# Shaping a minibinder against a phytocyanin domain

The target was a phytocyanin domain-containing protein from the Heliantheae alliance.

Target sequence: MAPFNLKMVVSIAMVASMVFGSSAIQHTVGDASGWVIPDNPNLYADWTSNKIFTVGDSLVFNFPNGTHDVTKVSKDDYVHCHVSNRGSTVRSSPAIFNLNRPGSHFYICSVEGHCAFHQKLAIHVVGG

Starting minibinder: SFVKAVKEYRKLAKKQFKKLNEKELKRVAKARLRDVKRAVKEYEKKKLKAGGGKLSKETRKELRELRRQEREFVRDIKEEIKKQRAQ

Folding the sequences together gives this model.
């Protein structure tokens, strides 16, 4: 026990750190369907229904560049498909949003008409 | 553009219709038509608010095209139902 291999100790610590550090989840929005105008209007509501979003997780939105965007919006803007803060728009894919605060969070595609045709997401984030 | 989004949504809906039986088709088509009508109505309200209660000539032209899209969508639905009954 006294001649413990430093290389082995470092390796074990690195593996343990990777396991604990990987407890945060990257949620791929819509899974294989990605971020689109959905052919099923309930696509994103259904996608959220079997998931738990926790502070420290992230959302990943996949879409072909130039076709969509992701804008984090207020509840009111989400309901009315309006963009009050255009500085929050991410136009390049993958679009990644860290979930840093508990509560309700809302995301839309700001391309004209897309939110009105259900390209929108509402999630609830629980505290870490 | 908004006209482009409506055309895309109609195209997705028509593709879905081919996979449905007559009963499902009637239910889903009604919902898709309602979505298009609601979206066009909200678009008009947004344009009116932005224009201080008046619509520009360009917006009026867009709205005429959108109303045509709605009528064409109704026709497409009727044709698909008729096609399924003929089989």
């Amino acid at each position: 026990m006294a001649p413990f291999n430093l290389k082995m100790v470092v390796s074990i610590a690195m593996v343990a750190s990777m396991v604990f550090g990987s407890s945060a989840i990257q949620h791929t929005v819509g899974d294989a369907s990605g971020w689109v105008i959905p052919d099923n209007p309930n696509l994103y509501a259904d996608w959220t229904s079997n998931k738990i979003f926790t502070v420290g997780d992230s959302l990943v939105f996949n879409f072909p560049n130039g076709t969509h965007d992701v804008t984090k919006v207020s509840k009111d803007d989400y309901v009315h498909c309006h963009v009050s803060n255009r500085g929050s728009t991410v136009r390049s894919s993958p679009a990644i949003f860290n979930l840093n605060r508990p509560g309700s969070h809302f995301y839309i595609c700001s391309v004209e008409g897309h939110c009105a045709f259900h390209q929108k997401l509402a999630i609830h984030v629980v505290g870490g | 553009s908004f006209v482009k989004a409506v055309k895309e949504y109609r195209k997705l809906a028509k593709k879905q219709f081919k996979k449905l039986n007559e009963k499902e088709l009637k239910r889903v088509a009604k919902a898709r038509l309602r979505d298009v009508k609601r979206a066009v109505k909200e678009y008009e309200k947004k344009k009116l608010k932005a224009g201080g209660g008046k619509l520009s000539k360009e917006t009026r032209k867009e709205l005429r095209e959108l109303r045509r899209q709605e009528r064409e969508f109704v026709r497409d639905i009727k044709e698909e139902i008729k096609k399924q009954r003929a089989q």

All structures and binding outcomes described here were computed, and none was measured.

## The helices facing target F117 and E112

The first step made the changes V6Y+Y9F+Y43K. In the binder's first helix, V6 and Y9 had rested against target F117, while Y43 in the second helix had touched target E112. The variant came out far behind the starting design in the prediction, with no reliable placement on the target. Added bulk at position 6, a missing hydroxyl at 9 or a lost ring at 43 could each have contributed. The starting design remained the parent sequence, the one on which further changes were made.

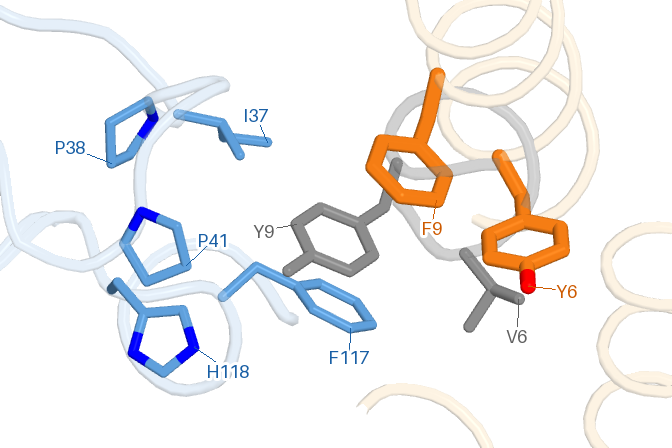
Binder changes Y9F and V6Y laid onto the parent's pose near target I37, P38, F117 and H118, with old side chains gray, new ones orange and target residues blue. Only one of the repeated predictions is pictured each time, with dashes for its possible hydrogen bonds; only those that persist from model to model count as bonds in the text.

Next came Y9K+K78R, replacing the tyrosine beside target F117 and a third-helix lysine that had no lasting contact with the target. Predicted binding was far weaker, and no convincing complex emerged. Trading an aromatic ring for a charged chain seemed the likelier cause, though this step did not separate the changes.

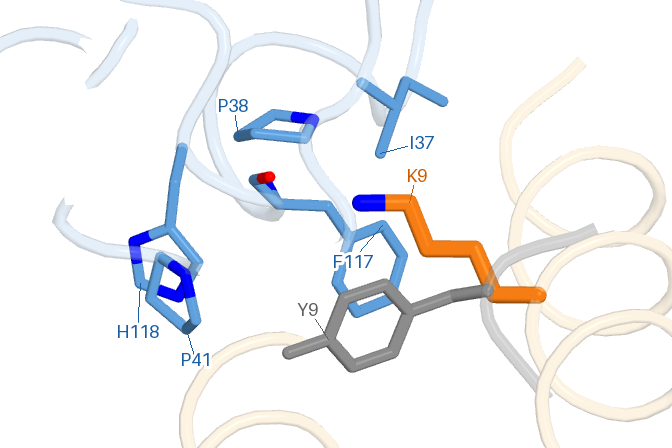
Binder Y9K on the parent's pose, with target I37, P38, P41, F117 and H118.

A39I enlarged a second-helix alanine that lay against target F117. This single change put the design far behind in the prediction and left its position uncertain. In these surroundings, a branched isoleucine may have been hard to fit where a methyl group had sat.

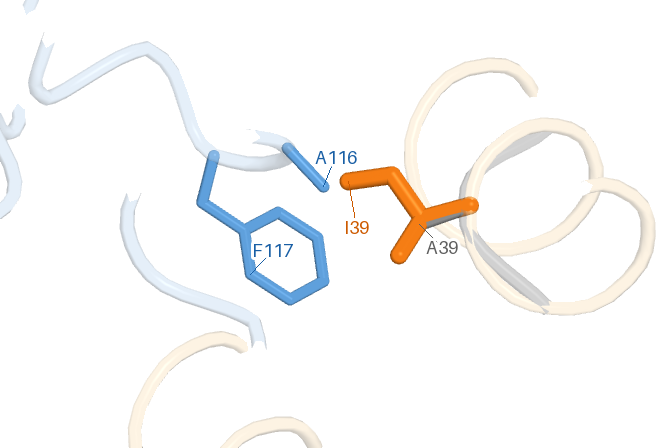
Binder A39I on the parent's pose, beside target A116 and F117.

Y9K+E70I again altered the tyrosine touching target F117, now together with a third-helix glutamate that had no regular partner on the target. The variant was predicted to bind far more weakly and found no settled orientation. Suspicion fell on Y9K, the change it shared with Y9K+K78R.

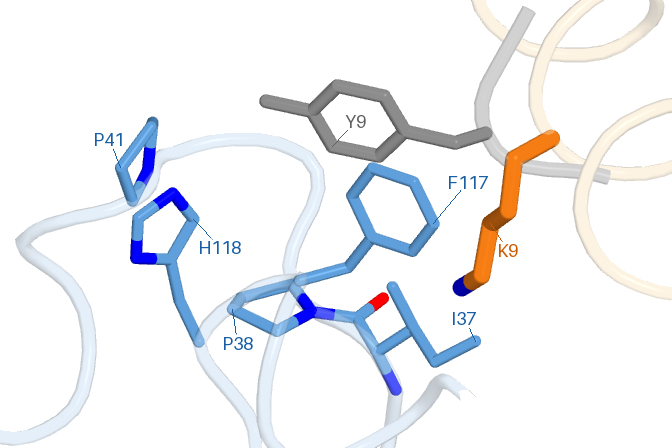
Binder Y9K overlaid on the parent's pose near target I37, P38 and F117.

Near the binder's N terminus, F2K replaced a phenylalanine that lay across target E112 and G113. It fell far behind in the prediction, without a dependable bound structure. Although lysine can pair with glutamate, the flat ring probably suited this spot better, since glycine leaves its backbone open for a broad side chain to cover.

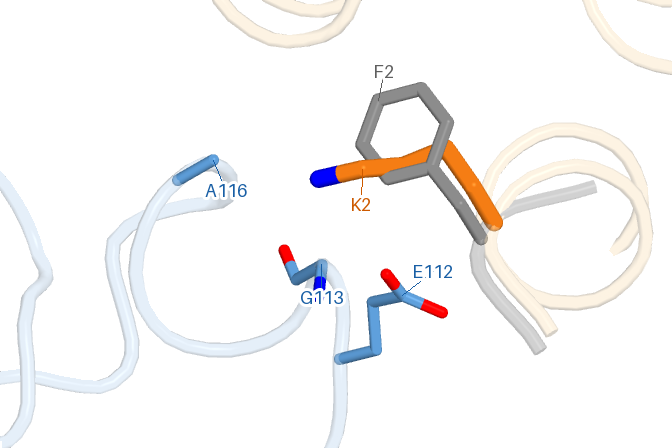
Binder F2K on the parent's pose, with target E112, G113 and A116.

## Along the target's I37 loop

The following step was L12I+L66A. Binder L12 had touched target I37, while L66 in the third helix had made no consistent contact. The pair was predicted to bind far more tightly and became the new parent sequence.

I12 reached both I37 and D39 of the target. Elsewhere, binder Y9 gained contact with target I37, and binder D35 settled against target H118. Isoleucine branches closer to the backbone than leucine, which may have seated the first helix better against the loop. An indirect effect of L66A on the helical bundle was also possible, as neither change was tried alone.

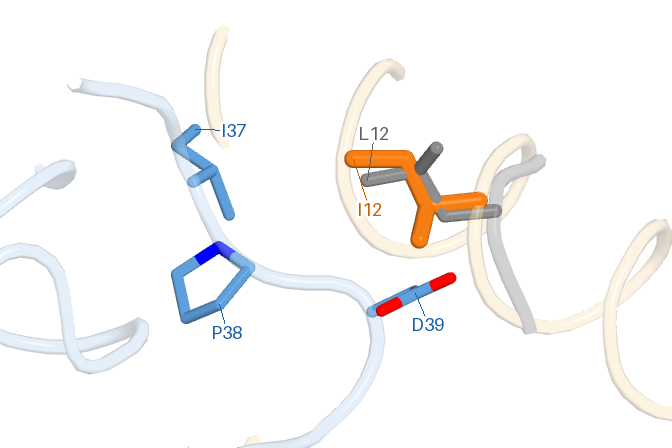
Binder L12I beside target I37, P38 and D39.

On this new parent, Y9K+A39I replaced the tyrosine spanning target I37 and F117 and the alanine next to target F117. The prediction placed it far behind, with no well-defined complex. Combining the two apparently did nothing to relieve a poor fit around the target's ring.

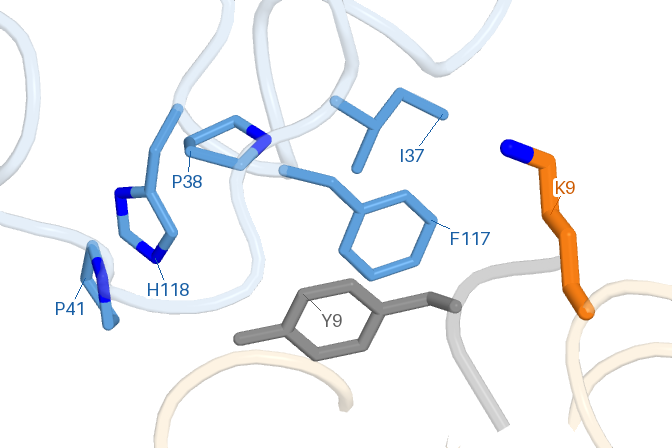
Binder Y9K laid onto the parent's pose among target I37, P38, F117 and H118.

## Around target H118 and F117

D35M+V36F+K46L made three second-helix positions more hydrophobic. Binder D35 had hydrogen-bonded to target H118, V36 had grazed target F117, and K46 had formed a salt bridge with target E112. Modelled binding weakened greatly, and the new contacts could not be read with confidence. Methionine and leucine cannot reproduce those polar interactions, and phenylalanine may also have crowded the interface.

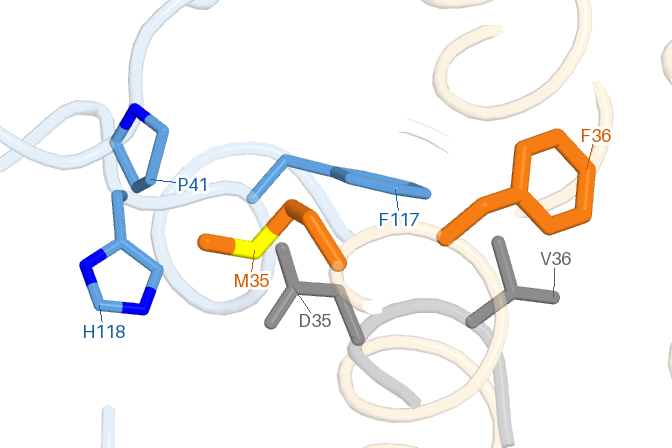
Binder D35M and V36F with target P41, F117 and H118.

Y9K was then tried alone, removing the ring that touched target I37 and F117. It came out far behind in the prediction and had no reliable docking position. The change was therefore damaging by itself in this parent, perhaps because a slender lysine covered those hydrophobic residues less fully.

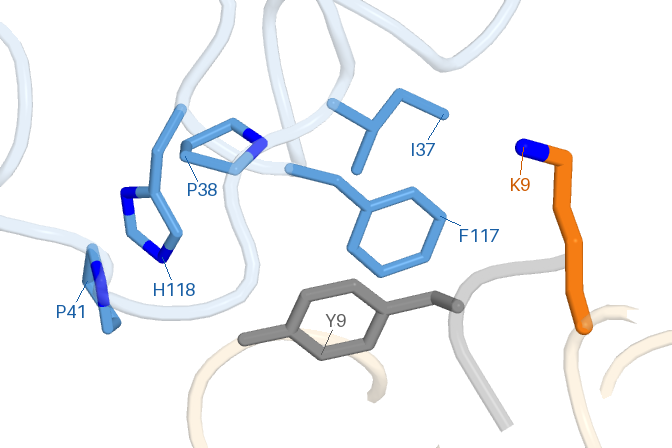
Binder Y9K on the parent's pose, near target I37, P41 and F117.

D35R+L48K reversed the charge of the aspartate bonded to target H118 and replaced a leucine with no persistent target contact. This variant was predicted to bind far more weakly. R35 lay against target F117 and H118, but the hydrogen bond was gone. Binder F2 also lost its packing against target E112, as did Y9 against target I37, suggesting that the binder had shifted, possibly to accommodate the long arginine.

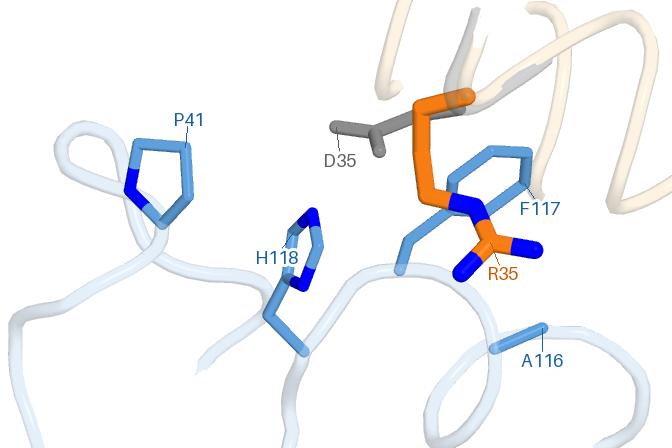
Binder D35R with target P41, A116, F117 and H118.

In V6L+D35F, larger hydrophobic side chains replaced the valine on target F117 and the aspartate on target H118. The design finished far behind in the prediction, with its placement unresolved. A phenylalanine side chain could not keep the aspartate's hydrogen bond, although crowding by leucine was another possible cause.

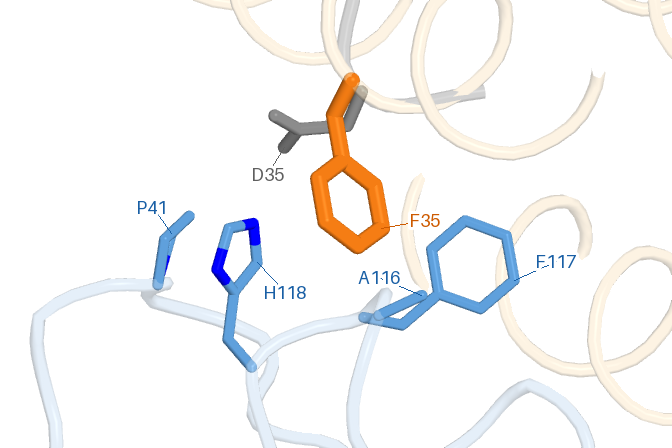
Binder D35F on the parent's pose, with target P41, A116, F117 and H118.

A39I returned as a single change, again replacing the alanine against target F117, this time in the parent carrying L12I+L66A. Computed binding was far weaker, and no trustworthy arrangement appeared. The isoleucine still seemed a poor match for its surroundings.

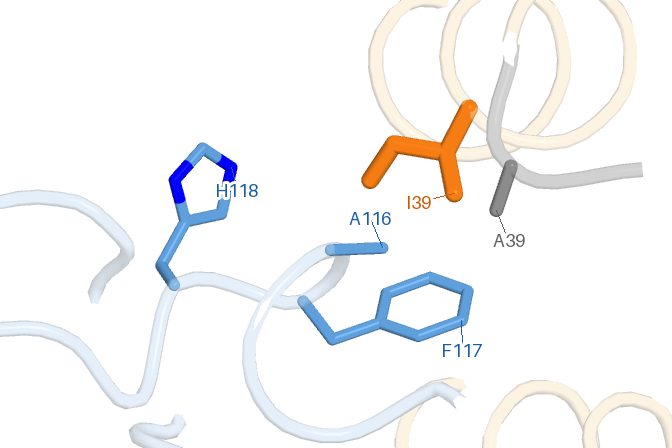
Binder A39I beside target A116, F117 and H118.

## The edge at target D39

I12E+N21D+D35R altered charges in three places. Binder I12 had touched target I37 and D39, the loop residue N21 had no stable contact, and D35 had bonded to target H118. The combination trailed far behind in the prediction and gave no clear complex. A glutamate at position 12 could have been repelled by target D39 while offering little to target I37, and the loss of binder D35 may have added to the cost.

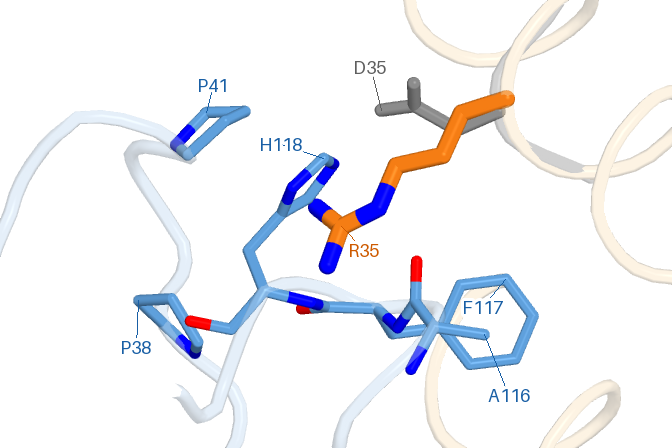
Binder D35R overlaid on the parent's pose near target P38, P41, F117 and H118.

K7E+R32Y changed a lysine without a steady partner and an arginine that hydrogen-bonded to the backbone of target D39 and leaned on target P41. Much weaker binding was predicted, with no secure placement. A rigid tyrosine may have been unable to match arginine's reach to the backbone. Both changes also made the binder less positive, which might have mattered at a site bearing acidic residues.

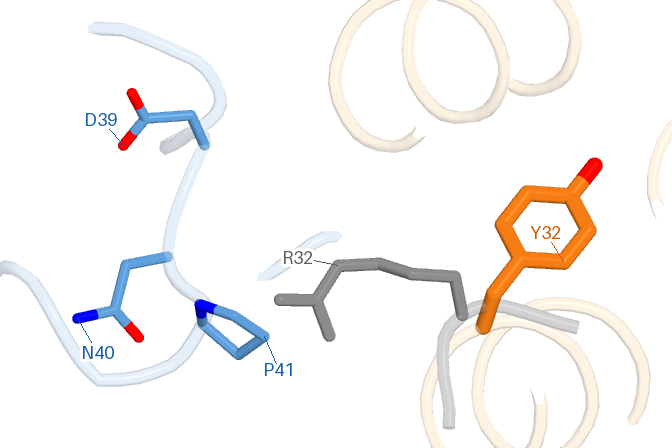
Binder R32Y with target D39, N40 and P41.

## The side chains surrounding target F117

V36L lengthened the binder valine that only brushed target F117. It came out far behind in the prediction. Leucine still made only glancing contact with the ring, and binder Y9 lost its contact with target I37. The extra bulk seemed to disturb nearby packing without adding any of its own.

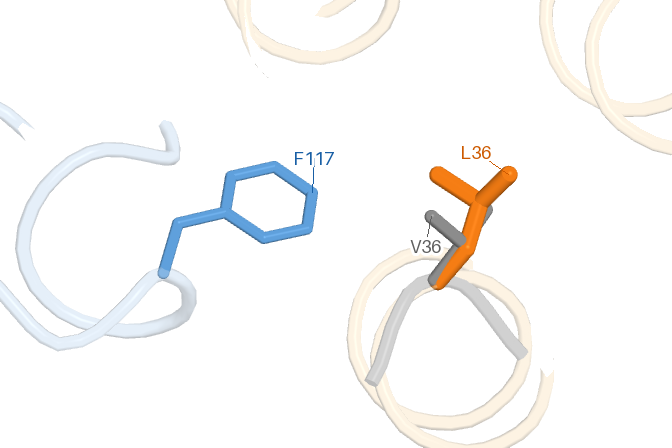
Binder V36L beside target F117.

Y9K+V36M+A39I changed three neighbors of target F117 together. Binder Y9 had touched that ring and target I37, V36 had skimmed the ring, and A39 had sat against it. The trio came out ahead in the prediction and was carried forward as the parent sequence.

K9 kept contact with target I37 and F117 and hydrogen-bonded to the backbone of target P38 and D39. Lysine can do both jobs, with a hydrocarbon stem for packing and an amino tip for backbone carbonyls. M36 now rested on target F117, and I39 covered target A116 as well as F117. Binder Q16 and R32 both gained packing against target D39, with R32 adding a salt bridge to it. In exchange, packing was lost between binder F2 and target G113, binder R32 and target P41, and binder Y43 and target E112.

Y9K+A39I had been far behind in the prediction on the same parent, so V36M made the difference in this combination. Flexible, unbranched methionine may have filled space left by the tyrosine, letting lysine and isoleucine settle around the ring. V36M was never tried alone, so its value without those partners remained unknown.

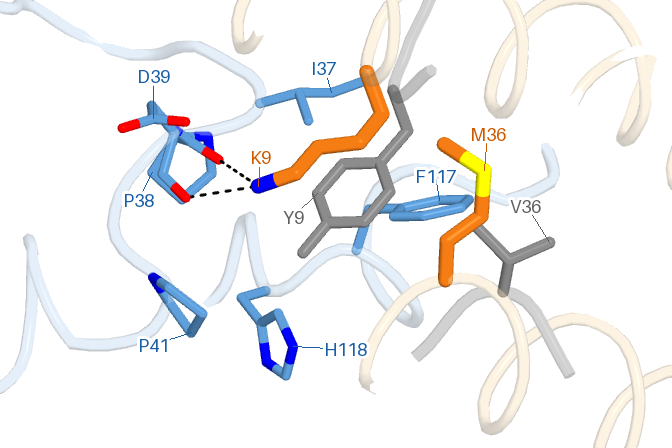
Binder Y9K and V36M with target I37, P38, D39, P41, F117 and H118.

## The flanks at target E112 and I37

Y43W replaced a binder tyrosine that, in this parent, hydrogen-bonded to target E112. The variant was predicted to bind more tightly and became the parent sequence. Tryptophan kept a hydrogen bond to the same glutamate, which its ring NH is suited to donate. The contacts did not explain the gain, though the larger ring might have shielded or oriented the bond better.

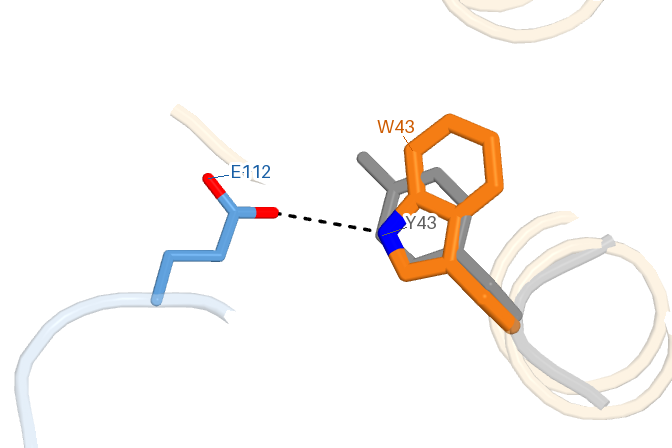
Binder Y43W beside target E112.

E8W+K9Y put aromatic rings at adjacent first-helix positions. Binder E8 had touched target I37, while K9 had lain against target I37 and F117 and bonded to the backbone of target P38 and D39. The pair landed far behind in the prediction and was not kept.

W8 still touched target I37, but Y9 met only target F117, without the lysine's hydrogen bonds. Binder R32 lost its salt bridge and packing with target D39, and binder F2 lost its backbone hydrogen bond to target E112. New packing of binder F2, I12 and R32 against target F117, P38 and P41, respectively, apparently could not make up for the lost polar interactions. The cost could not be assigned to either change alone.

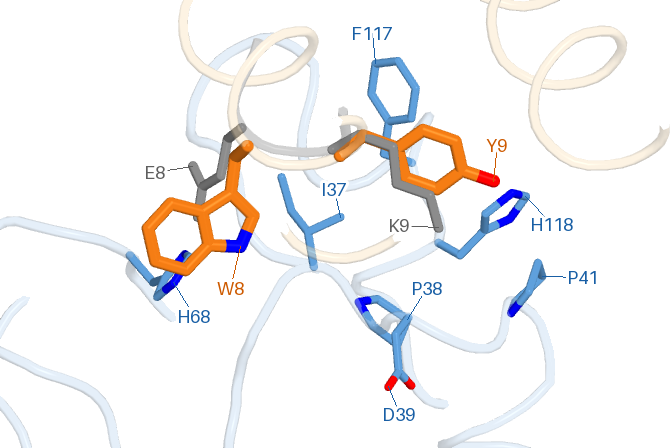
Binder E8W and K9Y with target I37, P38, D39, H68 and F117.

## What the target wants from a binder

The best design carried Y9K+L12I+V36M+A39I+Y43W+L66A. It was predicted to bind far more tightly than the starting design, with a confidently modelled interface.

Final sequence: SFVKAVKEKRKIAKKQFKKLNEKELKRVAKARLRDMKRIVKEWEKKKLKAGGGKLSKETRKELREARRQEREFVRDIKEEIKKQRAQ

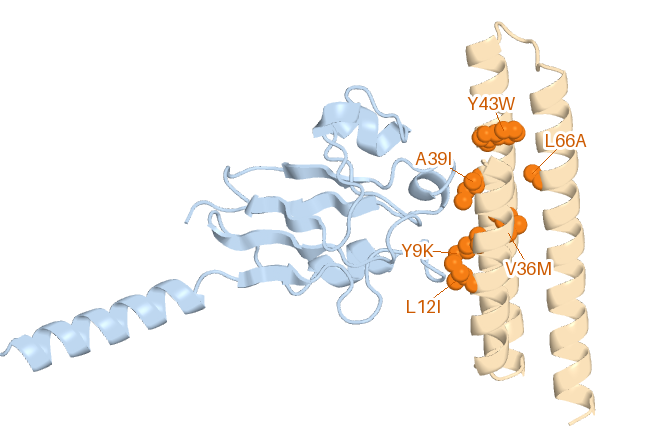
The whole final complex, with the target pale blue, the binder pale orange and side chains that differ from the start as orange spheres.

The predictions favored a fitted hydrophobic cradle for target F117, built from small residues at binder positions 5 and 6, the stem of K9, and M36 and I39. The last three worked as a set: without M36, every variant with lysine at 9 or isoleucine at 39 fell behind. Beside this cradle, they favored keeping the aromatic binder F2 over target E112 and G113, and placing I12, which arrived together with A66, against target I37 and D39.

Around the edge, the preferred side chains made specific polar contacts. Binder K9 and R32 held the target's loop at P38 and D39, binder D35 bonded to target H118, and binder W43 bonded to target E112. In the final model, binder K47 also formed a salt bridge with target E112, and binder K46 reached the backbone of target H80 and C81. Binder E62 sat near the like-charged target E112, a possible repulsion that no step tested.

The predictions argued against lysine at binder position 2 and against leucine alone at 36. Every variant that gave up binder D35 or R32 also fell far behind, though each carried other changes. Overall, they favored preserving the polar anchors and fitting the side chains around target F117 as a group, since simply adding hydrophobic bulk was not enough.